Side-chain recognition of ribosomal protein uS8 by a minibinder

The surface that the binder covers on uS8, a protein of the bacterial small ribosomal subunit, consists of the N-terminal helix and the strands and loops beside it. Small and aliphatic side chains fill its middle, and several arginines stand around its rim.

Target sequence: MDTTANMLTTIINAQRVRKQRVALPYSKFREALAELFKTKGLVSAVRVQDGPLPKLIVTLTYSKAGKARINGVKRLSTPGLRVYKQHQAIPRSINTDGTVIVSTSHGLMDDKAARQKGLGGELVCEVW

Starting binder, 72 residues: SEAERLIDLLFEVMEFLENKAEKGELTEEDFRMAERVARRAEREVKKSGDPDANMLLTVFQLFLDELRREMQ

This is the structural model for those sequences.
């Protein structure tokens, strides 16, 4: 099952034990989300390992002090209150180097990409 | 620690729910169970003050929302 939460859980759990890489079943959704994280510096590399059961290999990022890169997640749209914005109204993350993940008709993308493409959508979460 | 044990349980619940969803067997009772575990975990996470545990709990709640949306 391809969800934002599944990807975040995999990475955050791997960060807790200081893994250098994680392997996930390949999908276009997982690749797109991992590339988004790479663009924002939350992971350092994304590679597809070919084969009969292809894998997505994600290389994790740690600071010089060994600190994990993903340090917070905040839900934006919730069952109690859904949050949709047009592209011009998508907020920036209030956290330094944070990213707002937007679910658009063209898939998941960060706040900057959605604004640049003129796409609105549902504000899923903020990650920093 | 109790917060760590509950977070590990959340991962197990997540896997359980994913398996049932793939088989088309997921029920509202499964969601109620998952929500009960999350509420217990929330209490212990607050006591511990562990930011990693809080983050994983938040992600688990996001998972439940995404899963409900996909099952509709």
């Amino acid at each position: 099952m391809d969800t934002t939460a599944n990807m975040l859980t995999t990475i955050i759990n791997a960060q807790r034990v200081r893994k250098q890489r994680v392997a996930l079943p390949y999908s276009k959704f997982r690749e797109a989300l991992a590339e988004l994280f790479k663009t924002k510096g939350l992971v350092s590399a994304v590679r597809v390992q070919d084969g009969p059961l292809p894998k997505l290999i994600v290389t994790l990022t740690y600071s010089k002090a060994g600190k994990a890169r993903i340090n917070g997640v905040k839900r934006l749209s919730t069952p109690g209150l859904r949050v949709y914005k047009q592209h011009q109204a998508i907020p920036r993350s209030i956290n330094t180097d944070g990213t707002v993940i937007v679910s658009t008709s063209h898939g998941l993308m960060d706040d900057k990409a959605a604004r640049q493409k003129g796409l609105g959508g549902e504000l899923v979460c903020e990650v920093w | 620690s109790e917060a760590e044990r509950l977070i590990d349980l959340l991962f197990e619940v997540m896997e359980f729910l994913e398996n049932k969803a793939e088989k088309g067997e997921l029920t509202e009772e499964d969601f109620r169970m998952a929500e009960r575990v999350a509420r217990r975990a929330e209490r212990e996470v607050k006591k511990s003050g562990d930011p990693d545990a809080n983050m994983l709990l938040t992600v688990f709640q996001l998972f439940l929302d995404e899963l409900r949306r996909e099952m509709q």

The binder lays helix 3 across this surface, with helix 1 alongside. All structures and outcomes here are computed predictions, untested by experiment. Each mutant is made from, and compared with, the best design so far, called the incumbent. Residues belong to the binder unless assigned to the target.

1. The mutant carrying D52N and E66P is computed to bind far less favorably than the incumbent, here the starting design. In helix 3, D52 has no lasting partner, whereas E66 lies against target T3 and T4 and hydrogen-bonds to the backbone of target T4 and A5. The mutant cannot be placed reliably. Proline is the likelier cause, although the pair does not separate the edits.

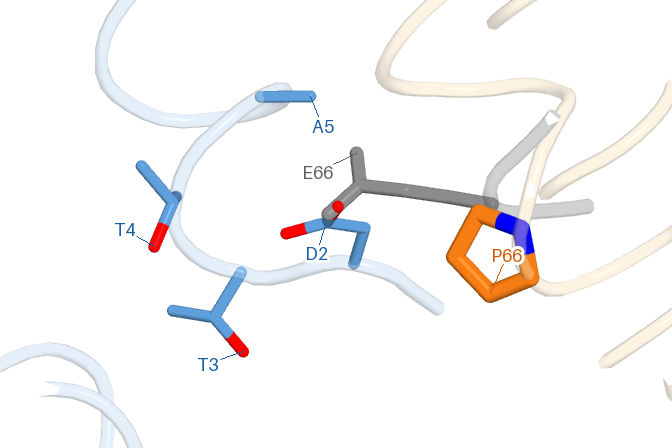
E66P beside target D2, T3, T4 and A5, with the old side chain gray, the new one orange and target residues blue. Dashes in these pictures mark polar contacts in a single prediction; the description keeps to bonds found in a majority of the models.

2. The predicted effect of E66P alone is a large reduction in binding. Again no dependable complex emerges, so this edit suffices for the damage. A carboxylate suits the exposed backbone amides at the start of the target's helix. Proline cannot replace it and probably distorts helix 3 as well.

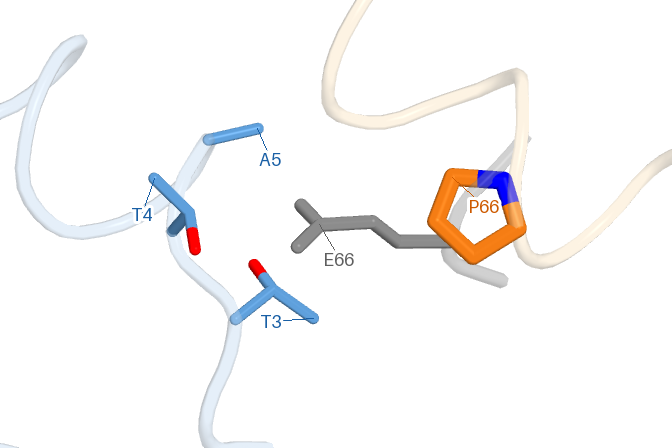
E66P, laid onto the earlier design's pose, with target T3, T4 and A5.

3. For D52E with L62M, the computed verdict is beneficial, and this mutant becomes the incumbent. Glutamate, one methylene longer than the unengaged aspartate, reaches target R16 and forms a salt bridge. Further along helix 3, residue 62 moves from target T4 and A5 to target R75 and C125, while E66 loses a hydrogen bond to target T4. This comparison alone cannot divide the credit.

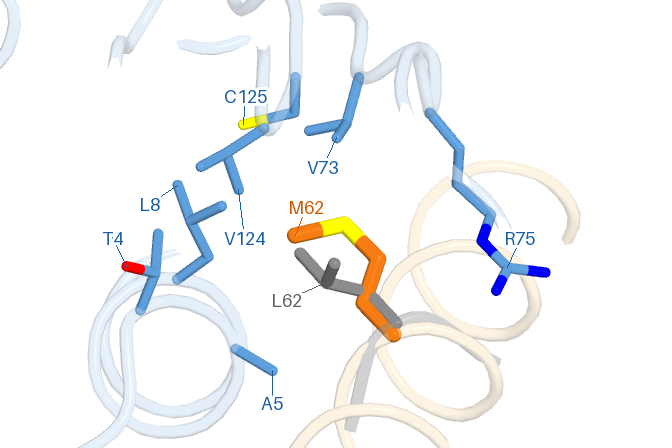
L62M among target T4, A5, R75 and C125.

4. The D65Y mutant is expected to bind far less avidly than the incumbent. D65, in helix 3, rests on target P79 and pairs with target R82. Tyrosine spreads over target S77, T78, P79 and E122 and hydrogen-bonds to target R82 and E122. The broader contact apparently fails to repay the lost charge pair or the cost of housing a ring.

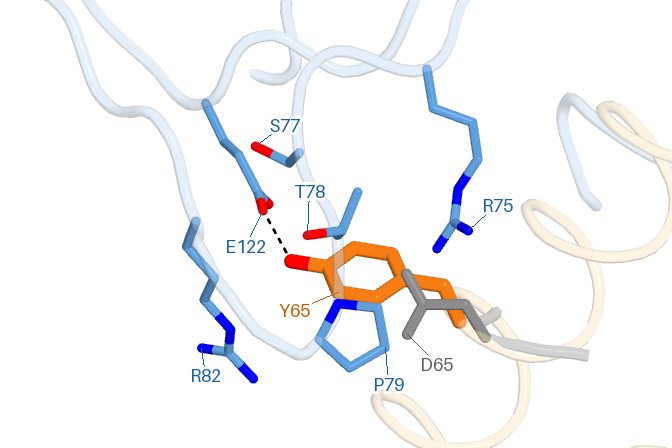
D65Y near target S77, T78, P79, R82 and E122.

5. With E18H, V59F, Q61D and D65Q, the modelled binding compares very unfavorably with the incumbent's. Beforehand, E18 in helix 1 hydrogen-bonds to target N6, V59 nestles among target A5, L8, T9 and V73, Q61 leans on target R75, and D65 pairs with target R82. Afterward the binding mode is uncertain. Crowding by phenylalanine is plausible, but any of the four edits may contribute.

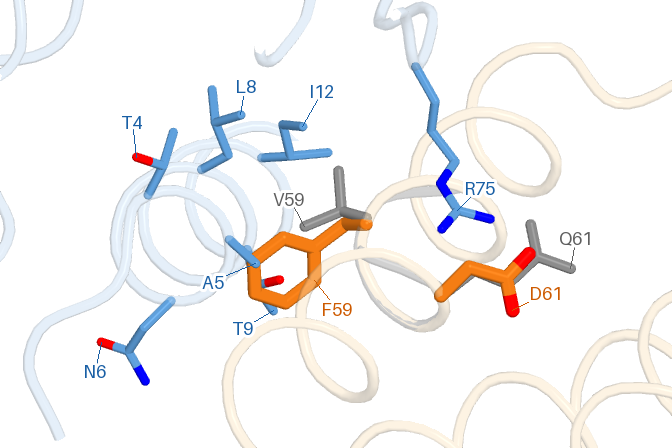
V59F and Q61D, laid onto the earlier design's pose, with target A5, L8, T9 and R75.

6. The effect of M14A with Q61Y is a reduction in predicted binding. M14 extends from helix 1 to target N6 and T9, which alanine no longer reaches. At position 61, tyrosine lies against target R75 as glutamine does. The lost methionine packing is the more visible explanation, though neither edit is isolated.

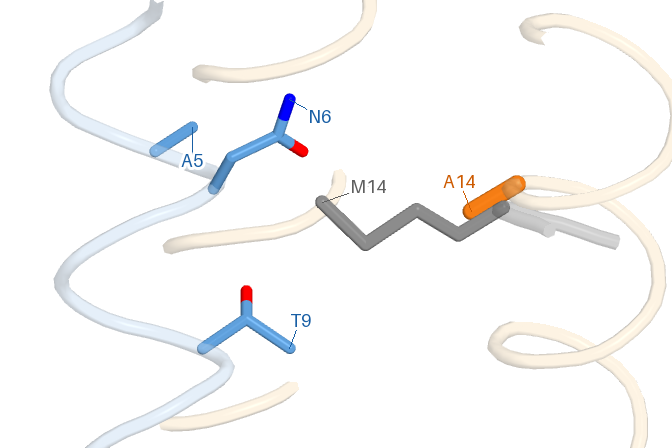
M14A opposite target A5, N6 and T9.

7. For L10M, the computed verdict is inconsequential. Neither side chain at this helix 1 position keeps contact with the target, and one hydrophobic residue presumably substitutes for the other within the binder. V59 loses touch with target A5 at no evident cost. The incumbent keeps its leucine.

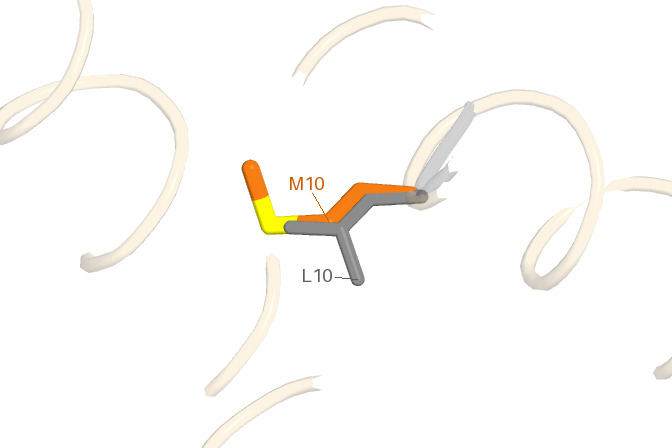
L10M, with no target residue near enough to draw.

8. The mutant with V59F and E66N is expected to bind far less avidly than the incumbent. Valine fits between the target's helix and target V73, while E66 hydrogen-bonds to target T3 and the backbone of target A5. No trustworthy arrangement replaces these contacts. The ring may be too large for its site, and asparagine too short and uncharged to stand in for glutamate.

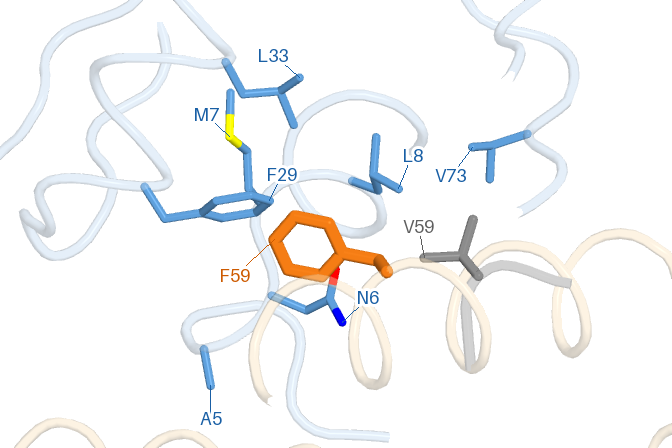
V59F with target A5, L8, F29, L33 and V73.

9. The reversion M62L is computed to bind comparably to the incumbent. Leucine keeps the contact with target C125 and trades target R75 for A5, and E66 regains its hydrogen bond to target T4. Either side chain evidently serves, which points to D52E as the source of the gain in mutant 3. M62 stays.

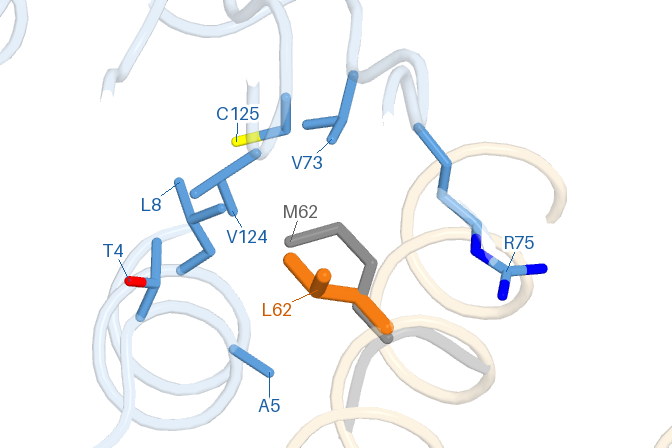
M62L among target T4, A5, R75 and C125.

10. The predicted effect of E70L on binding is an improvement, and the edit is carried forward. Near the end of helix 3, glutamate lies against target M1, whereas leucine only grazes target M1 and T3. E18 also gains contact with target M1. Removing a charge beside methionine may help, but such light contacts do not fully explain the gain.

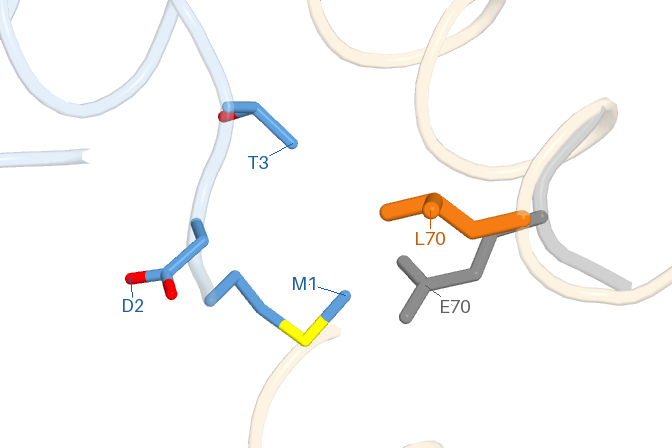
E70L beside target M1, D2 and T3.

11. For E18F, T58S, R69E and L70A together, the computed verdict is strongly detrimental. In the incumbent, E18 meets target M1 and N6, T58 rests on target V73 and R75, R69 lies by target R82 and E122, and L70 brushes the target's N-terminus. The mutant has no reliable placement. Losing a hydrogen-bonding group while trimming two side chains may be too much, but no single edit can be blamed.

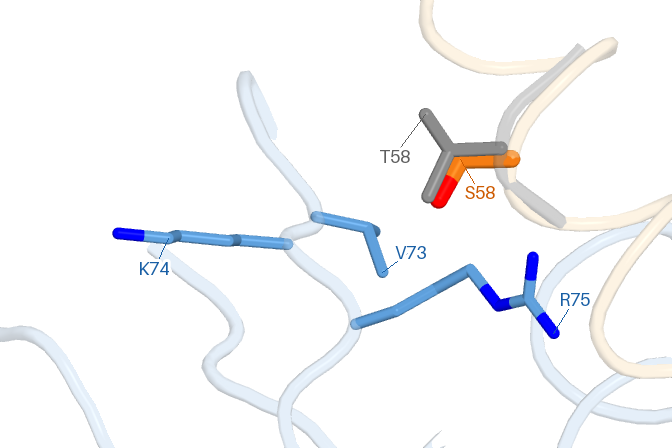
T58S, laid onto the earlier design's pose, with target V73, K74 and R75.

12. The L67F mutant is expected to bind less avidly than the incumbent. Both side chains reach from helix 3 to target M1, and E66 even gains a hydrogen bond to target T4. The contacts leave the decline unexplained.

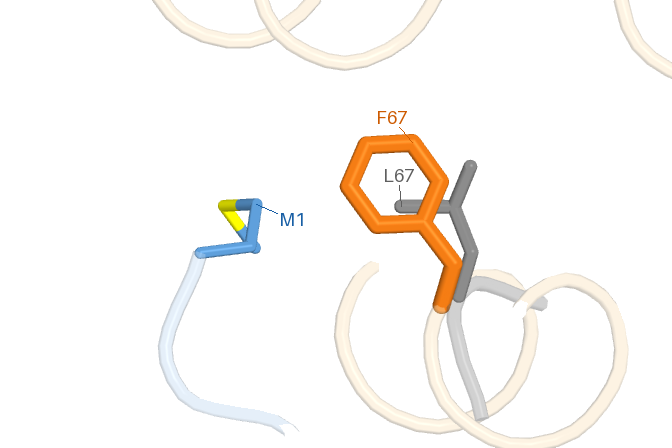
L67F beside target M1.

13. With V59N and Q61Y, modelled binding is far less favorable than the incumbent's. The packing of V59 on target A5, L8, T9 and V73, and of Q61 on target R75, gives way to an ill-defined complex. Asparagine is close to valine in size, so the suspected fault is a polar amide in a largely nonpolar hollow. Q61Y, also present in mutant 6, may add to the loss.

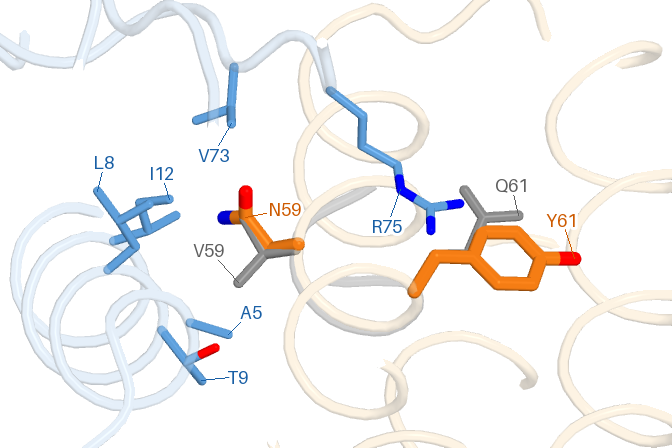
V59N and Q61Y, laid onto the earlier design's pose, with target L8, T9, V73 and R75.

14. The effect of T58D with V59M is a large reduction in predicted binding. Aspartate gives up threonine's contact with target V73 and hydrogen-bonds to the backbone of target R75. Methionine loses target A5 and reaches target I12. Nearby, M55 parts from target I70 and N71, and L56 from target I12, suggesting that the new side chains unsettle the seating of helix 3.

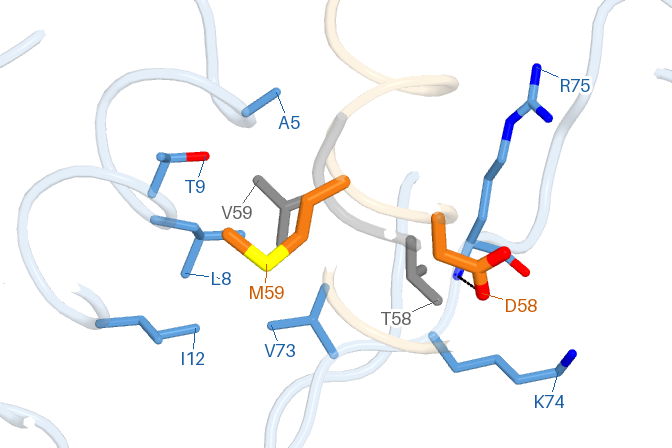
T58D and V59M with target A5, L8, I12, V73 and R75.

15. For F11Y, the computed verdict is neutral, and F11 stays. The ring on helix 1 still covers target T9 and N13, and the tyrosine adds a hydrogen bond to the backbone of the latter. E18, F63 and L70 gain contacts near the target's N-terminus, while L56 leaves target I12 and R16. These gains and losses may cancel.

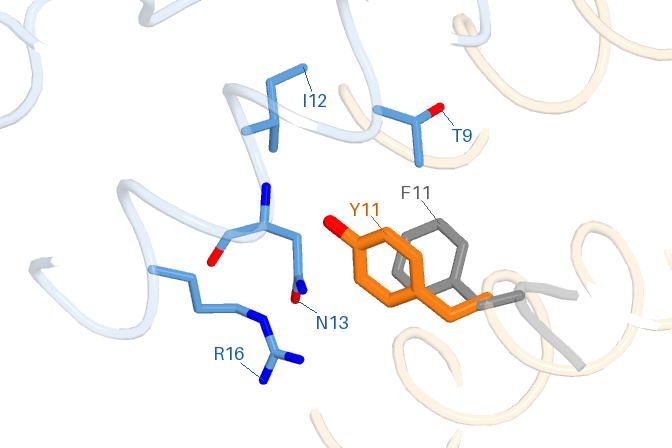
F11Y against target T9, I12, N13 and R16.

16. The mutant with M55Y and D65E is expected to bind far less avidly than the incumbent. M55 fits between target I12 and the target segment from I70 to V73, and D65 engages target P79 and R82. The mutant finds no convincing position. A rigid ring may not fit where flexible methionine does, although the longer acid at 65 could also be at fault.

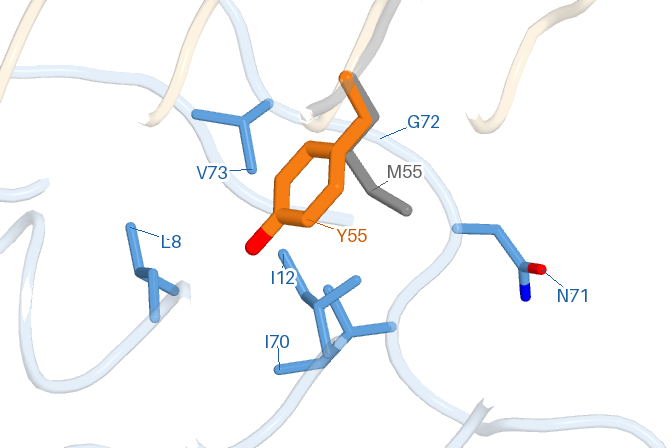
M55Y, laid onto the earlier design's pose, with target I12, I70, N71, G72 and V73.

17. The binder carrying D8P and M62I is computed to bind far less favorably than the incumbent. D8 just reaches target R16, while proline has no steady partner. Isoleucine retains target R75 and C125 and adds target A5, and I7 and F63 gain contacts too. Since the interface shows little loss, the cost may lie in the binder's fold: proline disrupts helices, and β-branched isoleucine suits them less than methionine does.

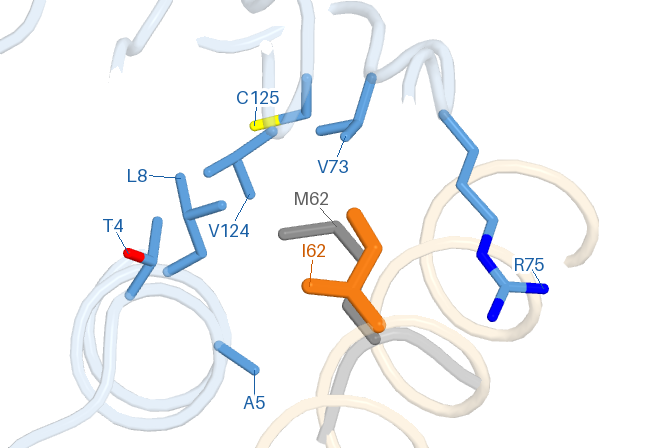
M62I among target A5, R75 and C125.

18. The predicted effect of L6I, L26V, F60Y and R69E on binding is an improvement, and all four are carried forward. Positions 6 in helix 1, 26 in a loop and 60 in helix 3 have no lasting target contact before or after. R69 pairs with target E122 but sits beside the like charge of target R82, whereas E69 forms a salt bridge with that arginine. Elsewhere, I7 and D8 engage target R16 as L56 withdraws, and F63 replaces E18 against target M1. The charge reversal is the most apparent explanation, but it is not isolated, and it does not rescue mutant 11.

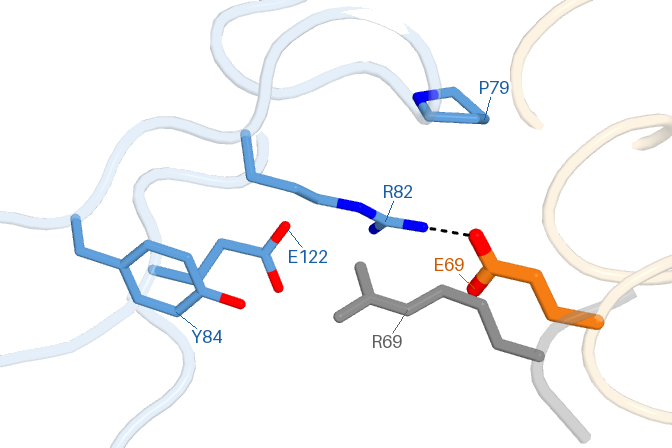
R69E near target P79, R82, Y84 and E122.

19. For F11D with A21L, the computed verdict is detrimental. F11 covers target T9, I12, N13 and R16, while aspartate offers only a hydrogen bond to target N13, and D8 loses its salt bridge to target R16. Further along helix 1, leucine reaches target M1, which alanine does not. This and new contacts from helix 3 apparently fail to compensate for the ring.

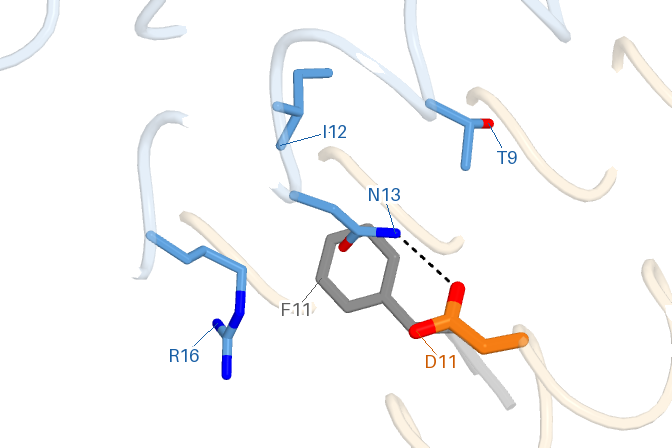
F11D against target T9, I12, N13 and R16.

The best design overall is mutant 18, which is predicted to bind far better than the starting design. It carries L6I, L26V, D52E, F60Y, L62M, R69E and E70L.

Final sequence: SEAERIIDLLFEVMEFLENKAEKGEVTEEDFRMAERVARRAEREVKKSGDPEANMLLTVYQMFLDELRELMQ

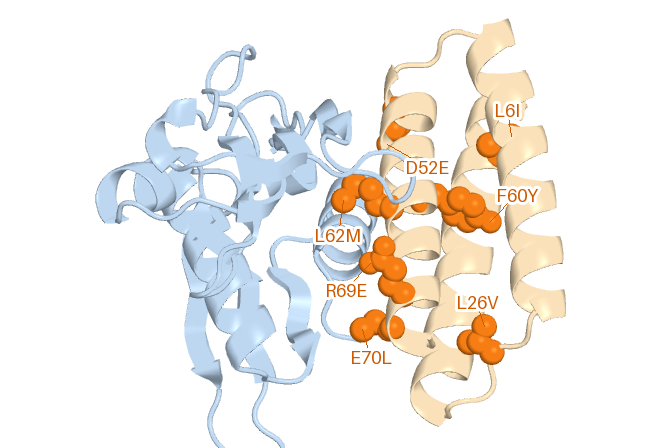
The whole final complex, with the target pale blue, the binder pale orange and side chains that differ from the start as orange spheres.

The predictions favor a closely fitted nonpolar center on helix 3: valine at 59 among target A5, L8, T9 and V73, methionine at 55 between target I12 and the neighboring strand, and methionine or leucine at 62 against target C125. From helix 1, they favor phenylalanine or tyrosine at 11 and, less certainly, methionine at 14. Around the rim they favor acids, with E66 at the start of the target's helix, E52 and D8 at target R16, D65 near target R75 and R82, and E69 at target R82. Beside target M1, leucine is preferred to glutamate at 70 and to phenylalanine at 67.

The predictions argue directly against proline at 66 and tyrosine at 65. On the weaker evidence of combined edits, they also discourage proline at 8, an acid at 11, a ring at 55, and larger or polar residues at 59. Added contacts alone are a poor guide on this surface, where the favored side chains fit the center in size and complement the rim in charge.